# Nanobody edits against UniProt Q9W197

The target was the protein with UniProt accession Q9W197.

Target sequence: RLRLQDIPALTQDHCRMRDPAEVERIINEFVIGGPERMQIVSDFDYTITKQRTEDGGAVPSSFGIFNACQSLPENFKAETDKLYHKYRPIEIDPHMPIAEKVQYMIEWWTKSGELTSGFPFDQSEIDQIASKYTHALRDRTHEFFADLQRLGIPTLVFSAGLGNSVVSVLRQANVLHPNVKVVSNFLQFRDGLLDGFQQPMIHTFNKNETVLNETSEYYDLVHTRDHIIVMGDSIGDADMASGVPASSHIMKIGFLFDHVEANMKKYMDTFDIVLVDDQTMDVPRTLLSLIEKQHKLNLE

Starting nanobody, numbered sequentially rather than by an antibody scheme: EVQLVESGGGLVQPGGSLRLSCAASGFTISSNYYIGWVRRAPGKGEELVAYIYPSGGSTYYADSVKGRFTISADISKNTAYLQMNSLRVEDTAVYYCARGYPVHYYSWGFDYWGQGTLVTVSS

Folding the sequences together gives this model.
């Protein structure tokens, strides 16, 4: 039985836990089950990508990569900025009921689709822009995904952003292995022209079993994998694996970068492990190493 | 219909070389598909040997073949290749070409497979 005090990566000051005994318990369940019971569910933007580059520059979101393409209409950025300023405050409003917010998220997505319609678009521009950010993934992301592939662990990249950008960044970074699937919003084309986004819409408040039930082959593929690591950078990411059986063991890892002091309590209440100002994959990698090595030792 | 047809297998001595081909039809390999080679040796399970995203050239190799095998694609011929150098007896297997897609799959990993081509490495 592993003890947290013997796992250096988990005892660092920036690694926070509301309930260390529960984290220890879940780790030991993962070790008992081994790699064959594991699955990963991760957000993309600011979870697999960094918050900041090494020189302090901004890392664009998956929609930000798309918005940087030159073949977009001249007023496209201005119009998308208008939508952002209208709807983003609603999205983050702490007092509005979620059911009401969902109506506005549908409105936002619908209007964004209308702006993203009726013109030709060269999808290779996304690859060109994305190529600039393959080095803006968290440190040791390449090693993390290589380990997941080697161990045969199914990995879902679940993003409310733009899937075309997500796929492009991951592929060009050489981490989009056959065990990795992307569920996100994708551009739709009709007669060679952009025609908004493919259904169904994924937004902050349905990034969970609601969307995944519509892609039910995912759960059929992973139904024996009841040991889950969830990784995210926002409170809404914590529910990405809510459709699994109640008997499942879920480790929720939250990356906290902005407004740390103000957000600490809410993140600690939501995630099992909160990583403050951590731009690496070192904690997830440590968990994989323990699962593989200690499980193998137990079978001996 | 989607088809993958392997060729280039055969008998070769240790240290020799072979080049496997995977001719694709029913889809264009230049899309976001990945094309992989999976081998099955007698009495063993499947091993993912290598894969390539032909659109962009991203590649992967199993540790057992790194430095010896090279995967490539010729989009104009809609064909992927596995150049196998410095072959060893333990490389003896049936080699399958397979296709996958990282989004909205009915199956995890690979969705279409070729018939396989036998590679025998023997002195």

All structures and changes in binding came from a model that predicts and scores interfaces, and none was measured experimentally.

## S58N, Y101S and V103S

Together, S58N, Y101S and V103S gave much higher predicted affinity than the starting design, and this variant became the baseline. In CDR2, S58 had hydrogen-bonded to target N174 and the backbone of target R171. N58 kept both bonds and added packing and further hydrogen bonding with R171, plausibly through its longer amide side chain. In CDR3, S101 retained a backbone bond to target K181, and S103 still lay against target F186. Elsewhere, binder Y34 gained a bond to target K181, while binder P102 and Y105 gained packing with target V167 and V183, respectively. No single edit could be credited.

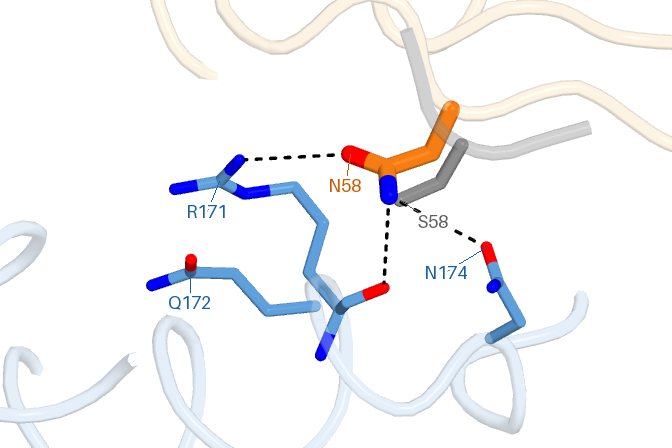
Binder S58N near target R171, Q172 and N174, with the old side chain gray, the new one orange and target residues blue. Only one of the repeated predictions is pictured each time, with dashes for its possible hydrogen bonds; a bond that most other predictions lack is treated as absent in the text.

## Y53W and S103R

The pair Y53W and S103R was predicted to be strongly deleterious and was discarded. In CDR2, W53 still rested on target R171 and L176 but lost tyrosine's hydrogen bond to the L176 backbone, and binder N58 lost some contact with R171. R103 stayed against target F186 and added a bond to target Q198. The missing hydroxyl or bulkier ring at 53 may have been responsible, although a cost from arginine could not be excluded.

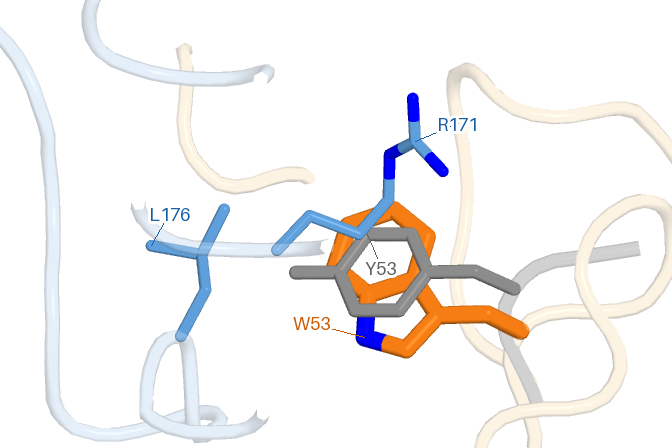
Binder Y53W beside target R171 and L176.

## I29F and S103V

I29F with S103V was predicted to be neutral, so the baseline stood. CDR1 position 29 made no consistent target contact with either side chain. Valine at 103 met target F186 as serine had, suggesting that either small residue fitted. Hydrogen bonds elsewhere were both gained and lost.

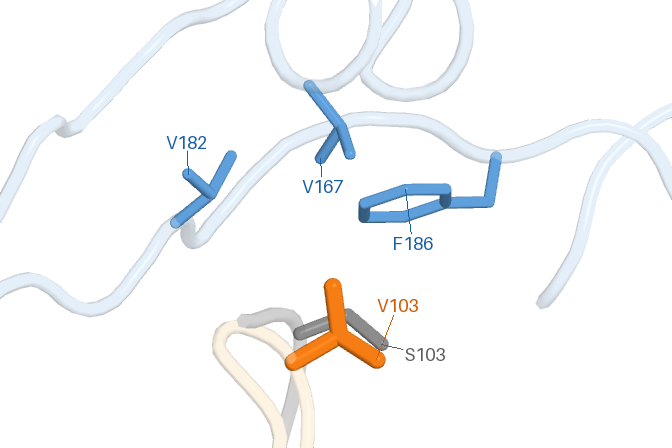
Binder S103V with target V167, V182 and F186.

## G56S and Y105W

Combining G56S and Y105W left predicted affinity essentially unchanged, and the variant was not kept. In CDR2, S56 turned a glancing contact with target R171 into a hydrogen bond. In CDR3, W105 preserved tyrosine's packing against target V183 and L212 and also reached target K181. Binder N58 lost its packing on R171 and its bond to that residue's backbone, perhaps offsetting these gains.

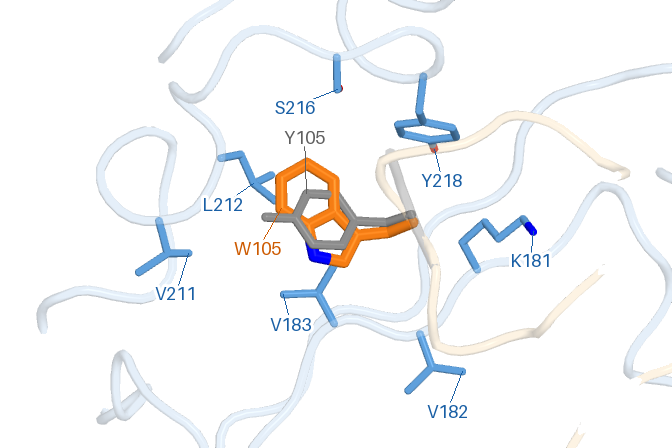
Binder Y105W among target residues including K181, V183 and L212.

## S31R and N58S

S31R and the reversion N58S were predicted to destabilize the complex greatly, and neither was retained. CDR1 position 31 had no persistent contact before or after. S58 held only the bond to the backbone of target R171, giving up asparagine's other interactions with R171 and N174. This pointed to a preference for asparagine at 58, though R31 could have acted indirectly.

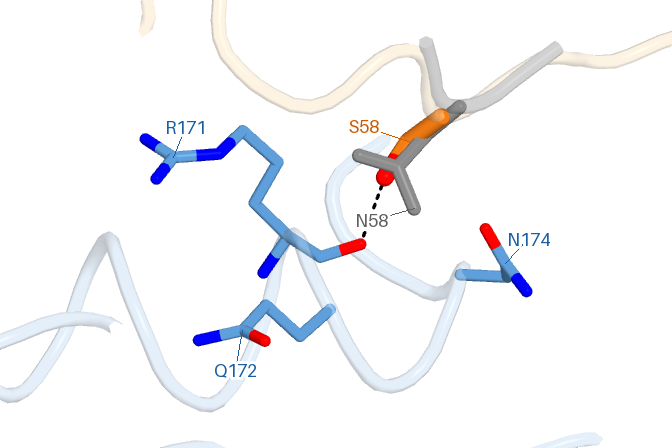
Binder N58S with target R171, Q172 and N174.

## S31P, Y60W and Y105W

The variant carrying S31P, Y60W and Y105W was slightly superior by the score and became the baseline. Unlike serine, P31 hydrogen-bonded through its backbone to target R171. In CDR2, W60 kept tyrosine's packing against target Q149 and added a hydrogen bond, which an indole NH can donate. W105 remained on target V183 and exchanged L212 for K181, T215 and Y218. Because Y105W had earlier appeared in a neutral variant, the gain may have depended on the other edits.

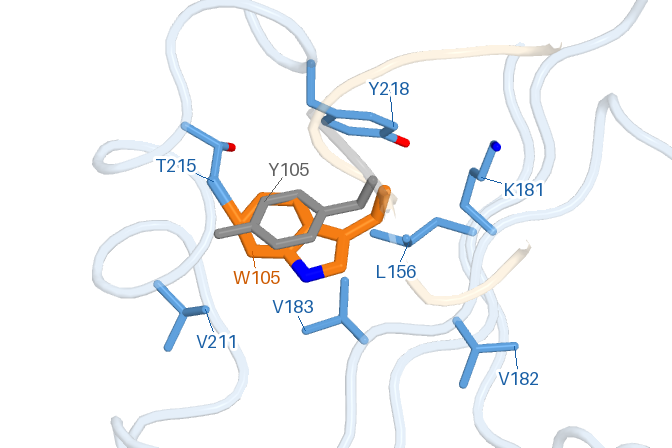
Binder Y105W among target residues including K181, V183, T215 and Y218.

## G56S

Alone, G56S had a negligible predicted effect and was not adopted. The serine only grazed target R171, and binder N58 again lost its packing and backbone-directed bond there. The repetition suggested that S56 and N58 competed for the same arginine.

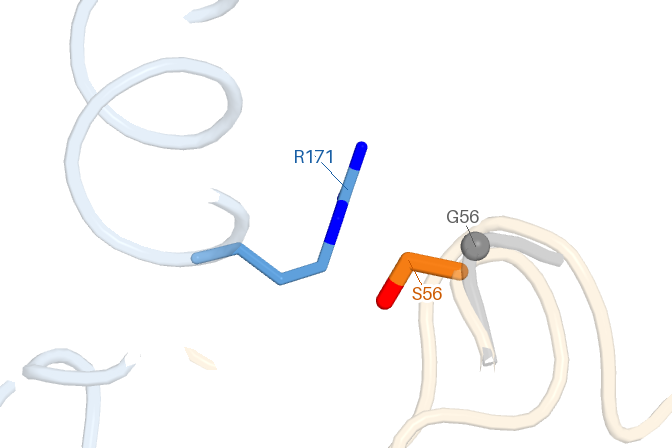
Binder G56S next to target R171.

## I29F

I29F by itself was level with the baseline by the score and was set aside. Neither side chain engaged the target steadily, so the aromatic ring apparently had no surface to cover.

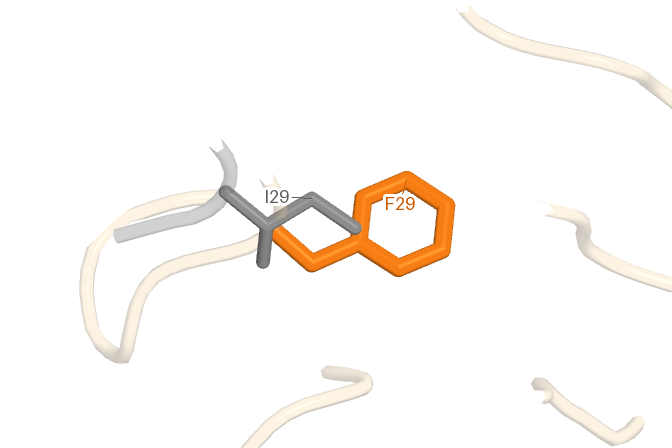
Binder I29F, with no target residue near enough to draw.

## Y53F, S101W and S107W

Predicted affinity was far lower with Y53F, S101W and S107W, and the baseline was retained. Previously, Y53 had bonded to the backbone of target L176, the S101 backbone had bonded to target K181, and S107 in CDR3 had brushed target K181 and E217. The variant could not be placed reliably on the target, so its contacts offered no explanation. Loss of the tyrosine hydroxyl and crowding by the tryptophans were both possible causes.

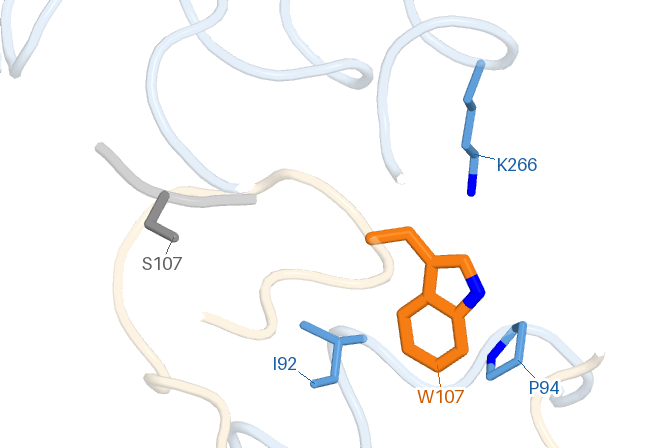
Binder S107W with target I92, P94 and K266, the old binder superimposed on the new pose.

## S101N

S101N was predicted to be neutral and was not carried forward. Asparagine bonded to target K181 through its backbone, as serine and tyrosine had, which probably explained why this change of side chain mattered little.

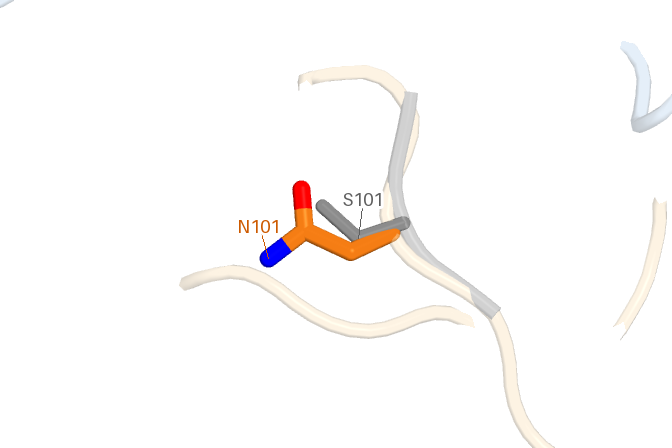
Binder S101N, with no target residue within drawing range.

## R99K, S103V and Y106R

The predicted effect of R99K, S103V and Y106R, all in CDR3, was slightly positive, making this variant the baseline. Position 99 still lacked a steady contact, and V103 kept the packing against target F186. Y106 had skimmed target T215, E217 and Y218, whereas R106 skimmed E217 and L221. Nearby, binder W105 traded target V183 for L221, and binder W108 gained target T155 and L156. Attraction between R106 and the acidic E217, or repacking of the loop, may have helped, but the edits were not separated.

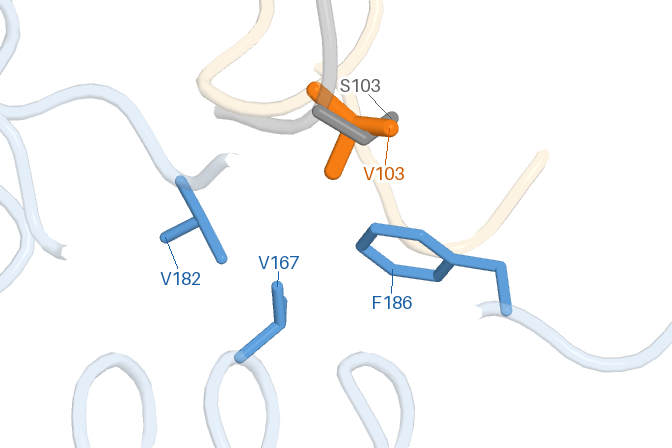
Binder S103V near target V167, V182 and F186.

## I29F, P31S and G56S

I29F, P31S and G56S together made no appreciable difference to predicted affinity and were dropped. F29 found no stable partner, S31 lost proline's by then marginal contact with target R171, and S56 touched that arginine as lightly as glycine had. All three positions appeared peripheral.

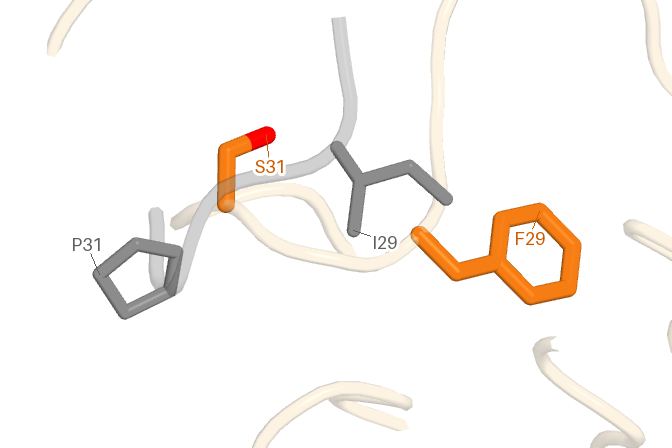
Binder P31S and I29F, with no target residue close enough to show.

## G109M

G109M in CDR3 was predicted neither to stabilize nor to destabilize the complex, and glycine was kept. Methionine packed against target P178 and N179 but gave up glycine's backbone bond to target K181, while the binder W108 backbone gained a bond to that lysine. The exchange was apparently even.

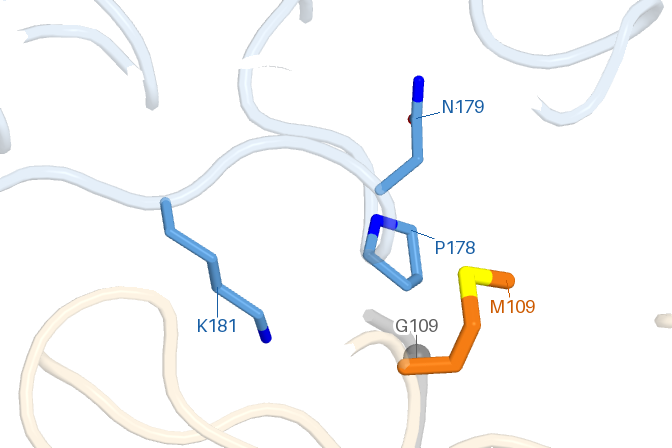
Binder G109M with target P178, N179 and K181.

## W105F

W105F was comparable to the baseline by the score and did not replace it. Phenylalanine kept the contacts with target K181 and L221 and met V183 instead of Y218, suggesting that a smaller aromatic ring sufficed on this largely nonpolar patch.

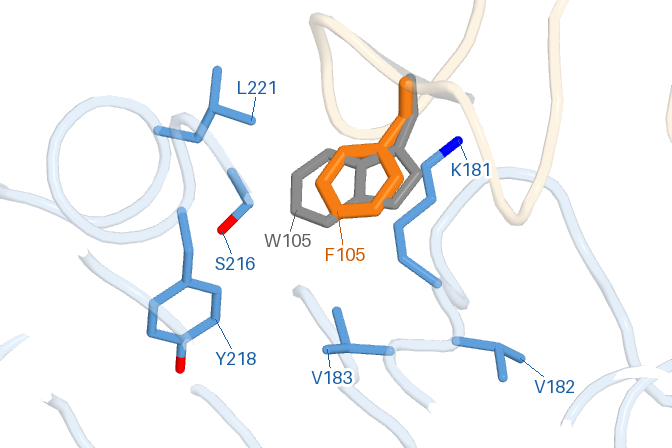
Binder W105F among target residues including K181, V183, Y218 and L221.

## S31P, S58N, Y60W, R99K, Y101S, Y105W and Y106R combined

The best design carried these seven edits, with position 103 back at its original valine. Its predicted affinity was much higher than that of the start, and its interface was modelled with confidence.

Final sequence: EVQLVESGGGLVQPGGSLRLSCAASGFTISPNYYIGWVRRAPGKGEELVAYIYPSGGNTWYADSVKGRFTISADISKNTAYLQMNSLRVEDTAVYYCAKGSPVHWRSWGFDYWGQGTLVTVSS

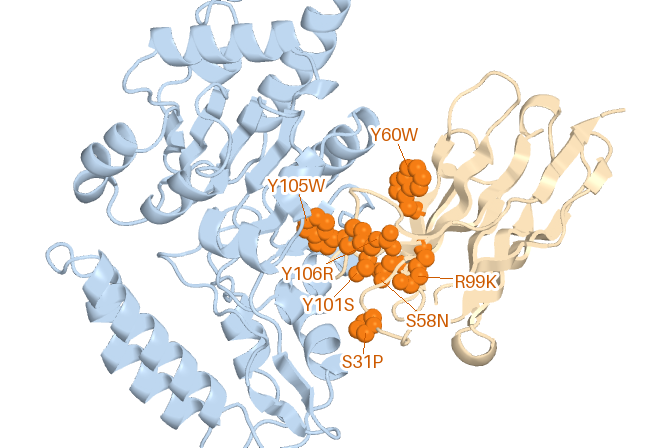
The whole final complex, with the target pale blue, the binder pale orange and side chains that differ from the start as orange spheres.

Overall, the predictions favored CDR2 side chains that both packed and hydrogen-bonded: Y51 at target H177, Y53 at target R171 and L176, N58 at target R171, and W60 at target Q149. In CDR3, they favored backbone bonds from positions 101, 102, 107 and 109 to the target strand at K181 and V182, with a small polar residue at 101, a small residue at 103 against target F186, and an aromatic ring at 105. Binder W108 covered a broad patch including target P154, L156 and L221, and binder Y34, L48 and F110 gathered around target P178, although these residues, like Y51 and P102, were never varied.

The predictions argued against replacing Y53, shortening N58, or placing bulky residues at 103 and 107, with the caveat that each large loss involved several edits. The same caution applied to tryptophan at 101 and arginine at 31. Enlarging positions 29, 56 and 109 brought no predicted benefit.